The binder covers a patch on a flavin reductase-like domain-containing protein from Eubacteriales, where a helix, a short strand and several loops meet. The surface combines an exposed tryptophan with several arginines and an acidic loop.

Target sequence: MKEINAEELKGNLIEMINKKWALVTAGDHEKANTMTVSWGSFGEFWSKPVITIYIRPQRYTKQFIDEQKEFSVCMLPEEYRKALTYCGRTSGKDVADKFAGAGLTLDFCGDVPVIKEAGITLICRKMCEGDIDPATFADPEEGAKVYPDKDYHRYYIAEIEKVLVPDEY

Starting binder: SQKERNILIDAIYETLQAQGHPELADQVMKMVFHGSDSVLKAVMEEAAENLSEEQFQKMVEEAMKEFAKRQ

Predicted complex (target, then binder):
Amino acid sequence: MKEINAEELKGNLIEMINKKWALVTAGDHEKANTMTVSWGSFGEFWSKPVITIYIRPQRYTKQFIDEQKEFSVCMLPEEYRKALTYCGRTSGKDVADKFAGAGLTLDFCGDVPVIKEAGITLICRKMCEGDIDPATFADPEEGAKVYPDKDYHRYYIAEIEKVLVPDEY
Amino acid sequence: SQKERNILIDAIYETLQAQGHPELADQVMKMVFHGSDSVLKAVMEEAAENLSEEQFQKMVEEAMKEFAKRQ
Repeated sequence: MKEINAEELKGNLIEMINKKWALVTAGDHEKANTMTVSWGSFGEFWSKPVITIYIRPQRYTKQFIDEQKEFSVCMLPEEYRKALTYCGRTSGKDVADKFAGAGLTLDFCGDVPVIKEAGITLICRKMCEGDIDPATFADPEEGAKVYPDKDYHRYYIAEIEKVLVPDEY
Repeated sequence: SQKERNILIDAIYETLQAQGHPELADQVMKMVFHGSDSVLKAVMEEAAENLSEEQFQKMVEEAMKEFAKRQ
């Protein structure tokens, strides 16, 4: 693995998260958890490269994200598709070791939990967060379809501090 | 139960892929990732309508077997 600048990422970032998906991993050396996401945004904010992630209030991973300053976002090679479906439909509260259950290896970049099998790893530091407010929906009917249970996402805007890629990237 | 739900979700995903509906399979899984419980229920019902009766019955039987083993 080697470090690159975020601007050196190759490919279509929308396709990368939308079609290839990602794992959001948070916690510490005592306990970490991961979940699969297919929603996210990439850009620049406060003069930093950023990712925005969205977490519903009932997701087990949310408490891990809320307790930590940093988290990782990992994109995996295509052979790990089954690990992504597993991590997306399994709550870490229901299993003893979600990483082992997915056939994945928990690793660390400093104190930030990461997925060893990842092709691309983003080390992310929370900058700003807030709850989606239904009063701000430009189209209330569209918003109502997304939130029939009124479980509005919390967004987390995070600086991409480090980008790790394969040595042959 | 959550274990039974998870087995059923995997079975729907894999069956849709095997039947040549990979985009629908991915859409079902994305709703699992980001959906509310009500949205997930609706998506699973719609996915079940797109399977043949034989395939749906087989999928349910396999899900129930896996659930029983994990009790």

All structures and effects on binding here are a model's predictions, not measurements.

The binder has 71 residues in four helices. Helix 1 lies along the target's T85 and R89, helix 2 runs across the target's W21 to its strand at T36 and V37, and the following loop reaches the target's D149. Each round mutates the parent, meaning the best design so far.

## Round 1: V39→I and V60→A

Predicted binding after V39→I and V60→A is about the same. Binder V39, in helix 3, rests on the target's P148, and the larger isoleucine also reaches V146. Position 60, in helix 4, has no lasting target contact with either side chain. The added nonpolar contact brings no evident gain, and the parent stays.

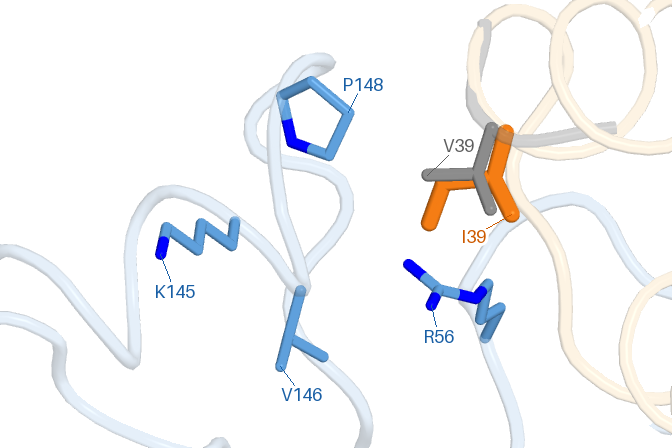
V39→I with target R56, K145, V146 and P148, showing the old side chain in gray, the new one in orange and target residues in blue. Here and below, any dashes link polar atoms that lie close in one sampled model; a bond that most other predictions lack is treated as absent in the text.

## Round 2: F33→W and G35→I

The model suggests that F33→W with G35→I leaves affinity far lower than before. Binder F33, in helix 2, sits against the target's W21, T36 and G88, and the backbones of F33 and loop residue G35 both hydrogen-bond to target R59. The mutant cannot be placed reliably and is dropped. Both mutations add bulk, so crowding is plausible, but either could be responsible.

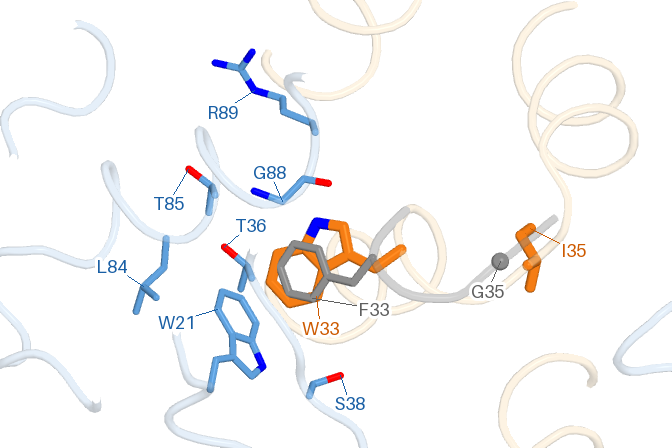
F33→W and G35→I, with target residues including W21, T36 and G88.

## Round 3: V39→L

Here V39→L keeps predicted binding roughly steady. Like isoleucine, leucine extends this helix 3 contact from the target's P148 to V146, while binder D37 loses its backbone hydrogen bond to target D149. The position seems to accept several branched nonpolar side chains equally well. The parent keeps valine.

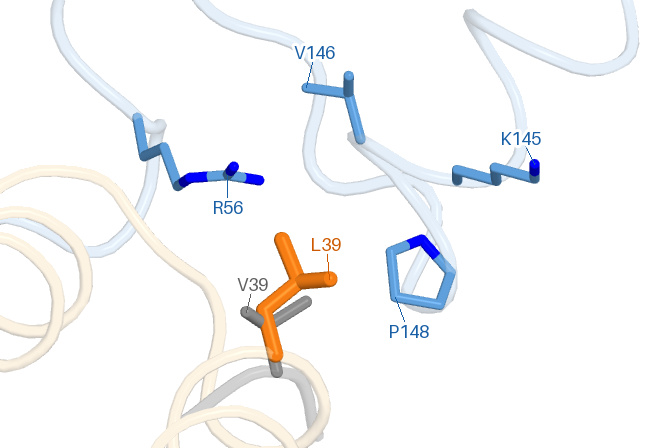
V39→L with target R56, K145, V146 and P148.

## Round 4: F33→E

Computed binding after F33→E is much weaker, and the model finds no dependable arrangement for the complex. Glutamate puts a charge where the ring lay against the target's W21, T36 and G88. It probably forfeits that packing and is costly to strip of water. Phenylalanine stays.

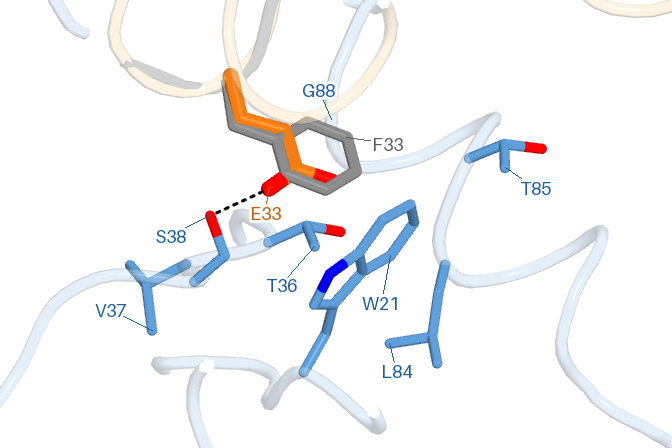
F33→E with target residues including W21, T36 and G88.

## Round 5: F33→V

The model suggests that F33→V leaves affinity lower than before. Valine keeps the contacts with target T36 and G88 and the backbone hydrogen bond to R59, but no longer reaches W21. Being nonpolar appears to preserve the binding mode, while filling the site seems to take a larger side chain. The mutation is dropped.

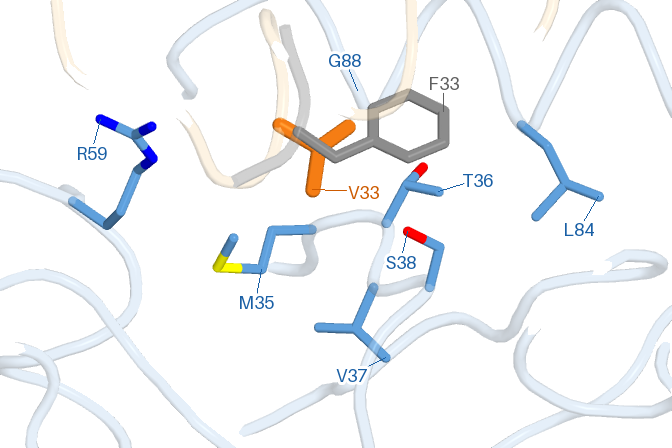
F33→V with target residues including T36, R59 and G88.

## Round 6: N6→T and D37→E

Here N6→T with D37→E lowers predicted binding. In helix 1, threonine lies against the target's R89 as asparagine did, and in the loop, glutamate keeps the backbone hydrogen bond to target D149. These nearly unchanged contacts do not explain the decline. Neither mutation is kept.

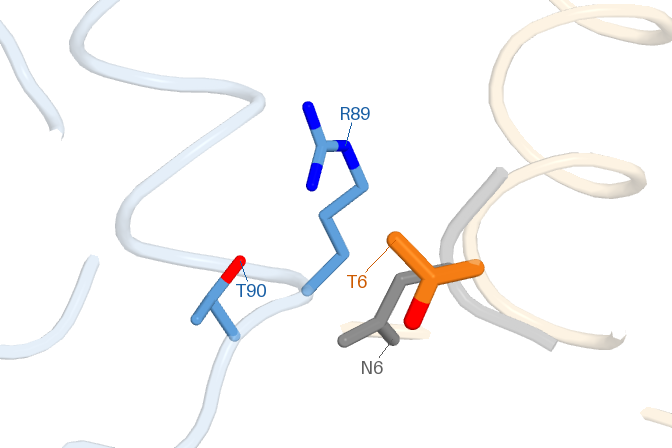
N6→T with target R89 and T90.

## Round 7: V32→Q

Binding after V32→Q is expected to be about the same. Binder V32, in helix 2, presses on the target's R89, whereas glutamine only grazes R59, G88 and R89. Other contacts shift both ways: binder D10 settles against R89, while N6 leaves it and K30 lets go of target N18. The valine contact looks dispensable, but with no gain the parent stays.

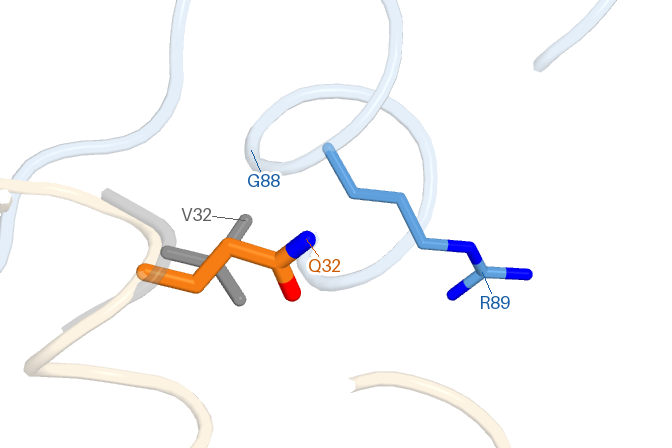
V32→Q with target G88 and R89.

## Round 8: I9→V

The model suggests that I9→V reduces affinity. Binder I9, in helix 1, leans on the target's R89, whose long aliphatic stem offers a packing surface. Valine is one carbon smaller and apparently falls short, holding no lasting contact. New contacts from binder N6 and D10 to R89 do not compensate, and isoleucine stays.

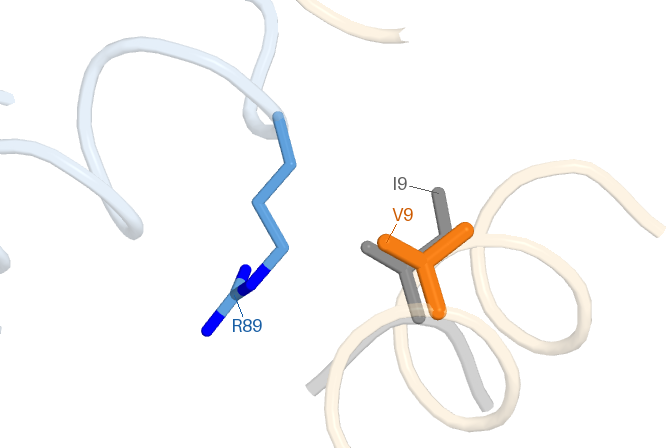
I9→V with target R89.

## Round 9: M29→K

Here M29→K sharply lowers predicted binding, leaving the binder's placement uncertain. Binder M29, in helix 2, lies against the target's W21 and T85. Lysine has a similar length but a charged tip, which likely suits neither this packing site nor the nearby target R81 and R89. The mutation is dropped.

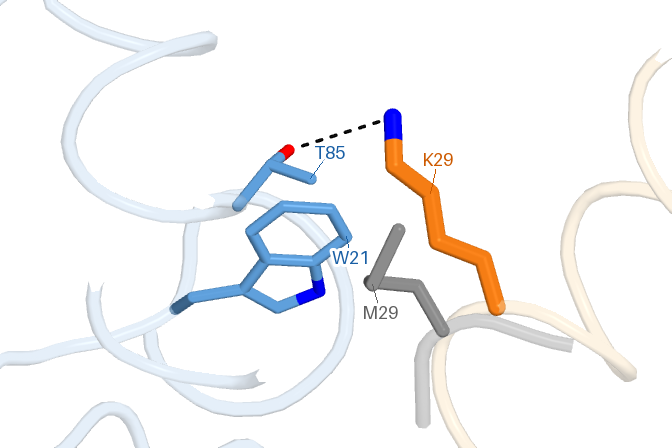
M29→K with target W21 and T85.

## Round 10: G35→Q and D37→K

Predicted binding after the loop mutations G35→Q and D37→K is weaker. Glutamine keeps the backbone hydrogen bond to target R59, and lysine forms a salt bridge with target D149, but binder S38 loses its hydrogen bonds to D149. The new charge pair may simply displace a useful contact, or the loop may miss glycine's flexibility. The parent is unchanged.

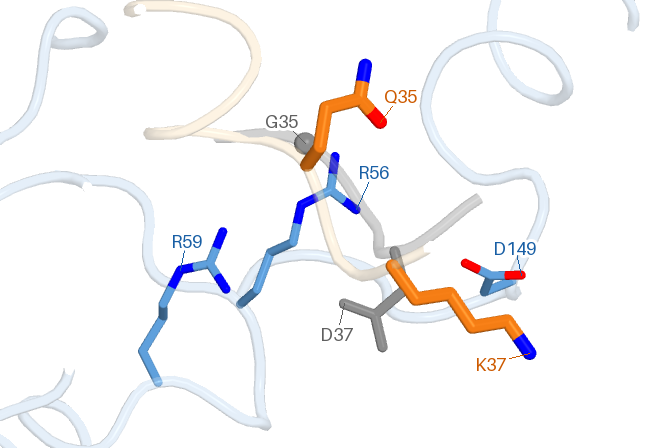
G35→Q and D37→K with target R56, R59 and D149.

## Round 11: I9→E

The model suggests that I9→E leaves affinity lower than before. Although opposite in charge to the target's R89, glutamate makes no persistent contact with it, and binder N6 also slips off that arginine. Together with the valine result, this implies that position 9 needs both reach and nonpolar surface. Isoleucine stays.

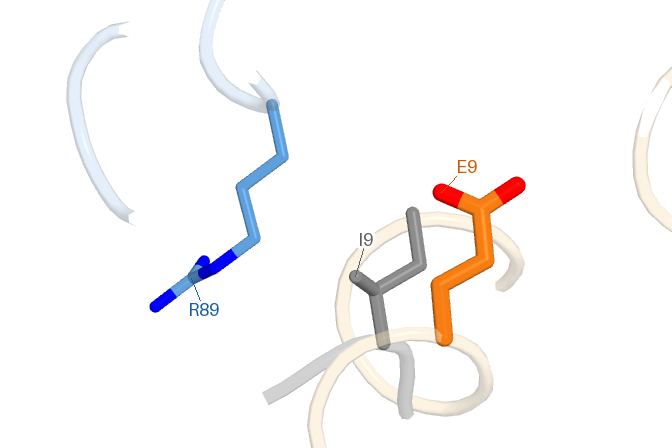
I9→E with target R89.

## Round 12: Q55→E

Here Q55→E greatly raises predicted binding. Position 55 is in helix 4 and has no lasting target contact before or after. Elsewhere, binder N6 gains a hydrogen bond to the backbone of target R89, D10 packs against R89 and F33 reaches target T85, while binder D37 and S38 lose backbone bonds to target D149.

The same gains appeared in round 10, so the contacts do not account for the result. An effect on the binder's own fold or overall charge is possible. This design becomes the parent.

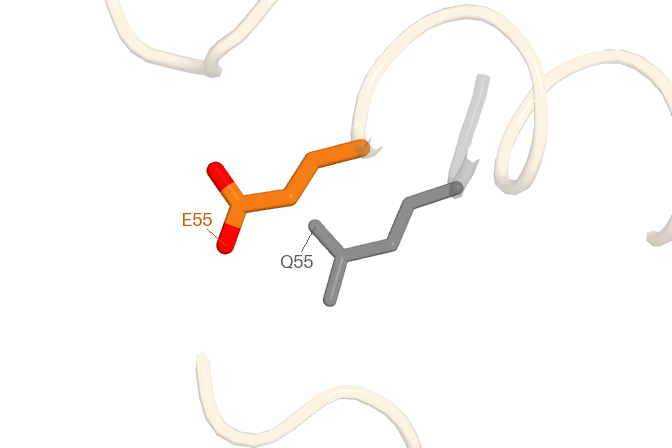
Q55→E, with the old binder laid onto the new pose and no target residue close enough to draw.

## Round 13: Q2→I and D37→N

Computed binding after Q2→I and D37→N is weaker. Binder Q2, in helix 1, only brushes the target's D94, and isoleucine loses even that. In this parent D37 hydrogen-bonds to target Q58, whereas neutral asparagine sits loosely near Q58, D149 and D151. The lost bond is a plausible cause, though the two mutations cannot be separated. Both are dropped.

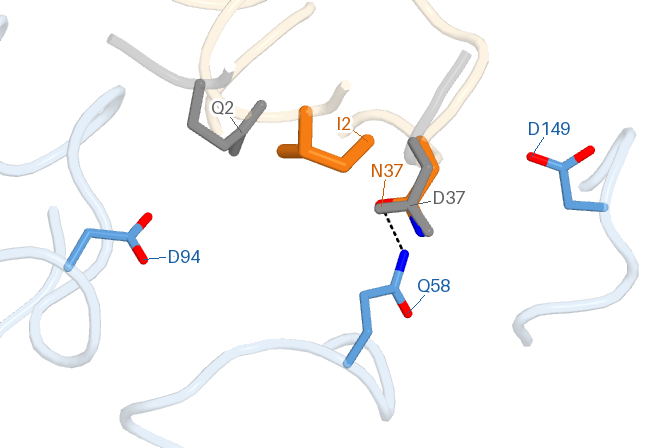
D37→N and Q2→I with target Q58, D94 and D149.

## Round 14: E14→D and S36→G

The model suggests that E14→D with S36→G leaves affinity higher than before. Binder E14, in helix 1, by now only skims the target's K82, and the shorter aspartate loses touch. In the loop, glycine gives up serine's hydrogen bond and packing with target D149, and lightly touches R56, Q58 and D151. Binder I9 regains contact with target R89.

Glycine may let the loop settle more comfortably, but neither mutation is tested alone. Both pass into the new parent.

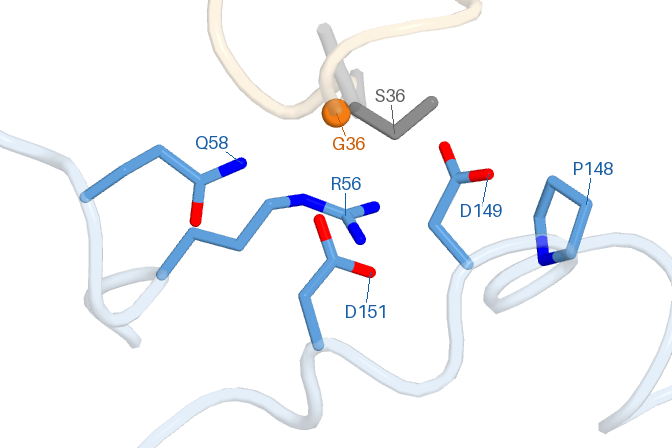
S36→G with target residues including R56, Q58, D149 and D151.

## Round 15: D10→Y and Y13→M

Here D10→Y with Y13→M, both in helix 1, lowers predicted binding by a large margin. Tyrosine at 10 trades a salt bridge with target R89 for packing and a hydrogen bond to its backbone. Methionine at 13 gives up the ring's contact with target T85 and scarcely meets R89. Binder N6 and I9 also stop packing on R89, which suggests that the helix is less well seated. The parent stays.

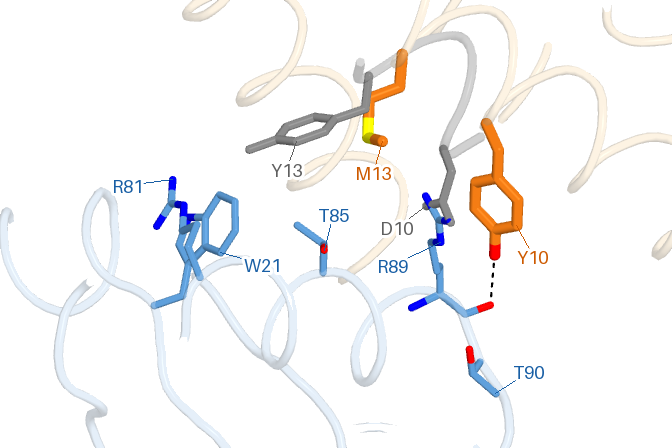
D10→Y and Y13→M with target residues including T85 and R89.

## Round 16: G35→P and D37→E

Binding after G35→P and D37→E is predicted to be much weaker. The backbone of binder G35 hydrogen-bonds to target R56 and R59. Proline, rigid and lacking an amide hydrogen, bonds to Q58 instead and rests against R59. Glutamate at 37 leaves Q58 and brings its charge close to the target's acidic D149. Both a distorted turn and repulsion could contribute, and neither mutation is kept.

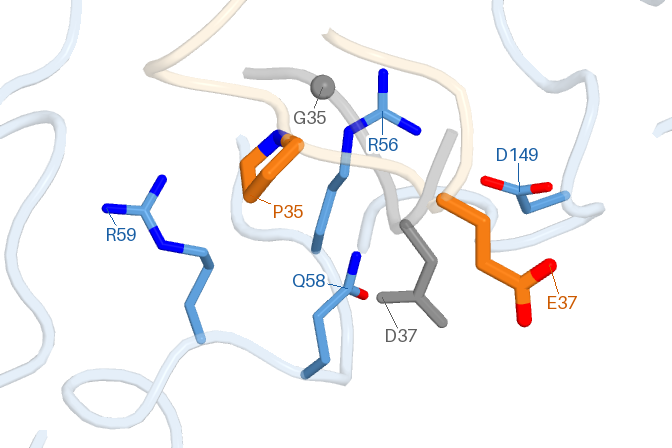
G35→P and D37→E with target R56, Q58, R59 and D149.

## Round 17: N6→D and G36→K

The model suggests that N6→D with G36→K leaves affinity far lower than before. Aspartate adds a salt bridge from helix 1 to target R89, and lysine in the loop packs against target D149. However, binder I9 loses R89, G35 loses its backbone bond to target R56, and binder S38 loses a hydrogen bond to D149. The added charges seem to disturb more than they supply, and both are dropped.

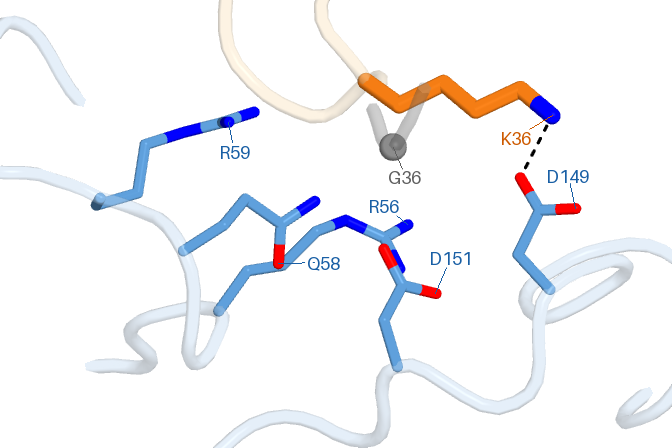
G36→K with target residues including R56, D149 and D151.

## Round 18: G36→S and D37→S

Here G36→S with D37→S lowers predicted binding. Serine at 36 recovers its original contacts with target D149, but binder S38 loses a hydrogen bond there, as though the two serines compete. Serine at 37 fails to hold aspartate's bond to target Q58. The result fits a preference for G36, D37 or both, and the parent stays.

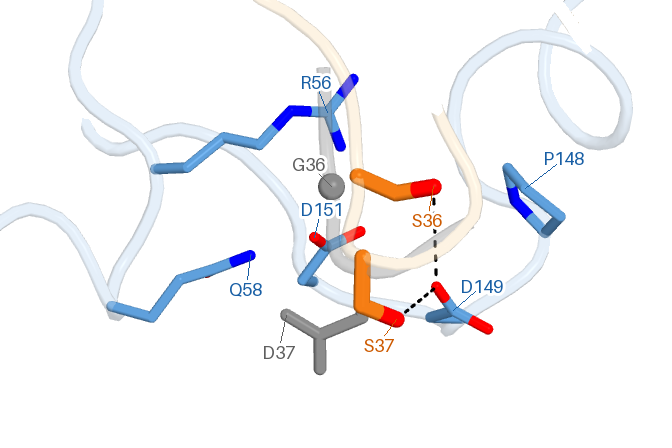
G36→S and D37→S with target residues including Q58 and D149.

## Round 19: F33→L and S38→T

Computed binding after F33→L and S38→T is much weaker. Leucine keeps the contacts with target W21, T36 and G88 but misses T85. Threonine in the binder's loop keeps its hydrogen bonds to target D149 and adds packing. Helix 1 loosens too, with N6 and I9 coming off target R89 and Y13 off T85. Losing the ring is the likelier cause given round 5, although threonine may share in it. Neither is kept.

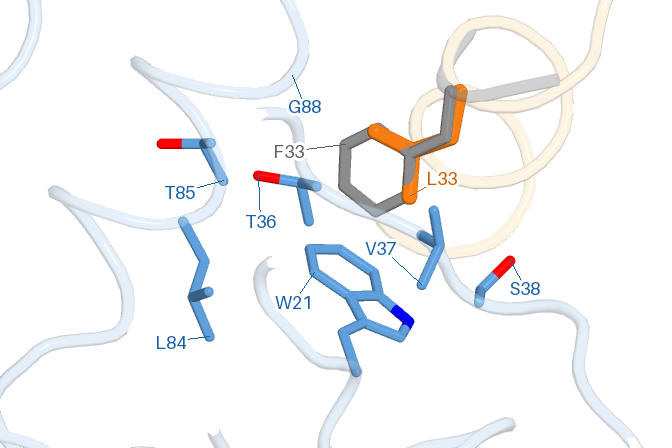
F33→L with target residues including W21, T36, T85 and G88.

## The resulting design

The best design is the parent from round 14, carrying E14→D, S36→G and Q55→E. Its predicted binding is far stronger than that of the start, and its interface is modelled with confidence.

Final binder: SQKERNILIDAIYDTLQAQGHPELADQVMKMVFHGGDSVLKAVMEEAAENLSEEEFQKMVEEAMKEFAKRQ

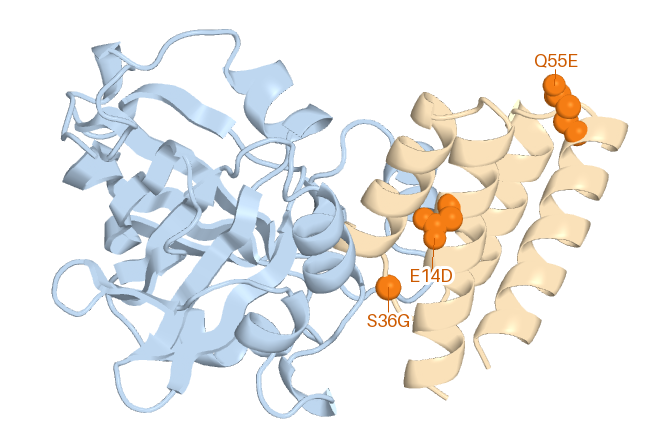
The whole final complex, with the target in pale blue, the binder in pale orange and side chains that differ from the start as orange spheres.

## What the target wants

The predictions favor a nonpolar center, with the binder's F33 against target W21, T36, T85 and G88, and M29 against W21 and T85. Avoid a charge at either position, and keep the phenyl ring at 33. Nearby, binder D26, K30 and H34 hold contacts with target R81, W21 and the stretch from V37 to W39, but were never varied.

Along helix 1, the model prefers isoleucine at 9 for packing on target R89. It also favors keeping D10 for its salt bridge to R89 and Y13 for its contact with T85, although those two were only changed together.

In the binder's loop, the favored pattern is G35, G36, D37 and S38, with hydrogen bonds to target R56, R59, Q58 and D149. Every design that put a large or rigid residue at 35 or 36, or replaced D37, fared worse in the predictions, though always with two mutations at once. New salt bridges did not rescue such designs.

Binder positions 32 and 39 appear tolerant. Glutamate at 55 is worth keeping, since the largest predicted gain came from this position away from the interface, for reasons the contacts leave open.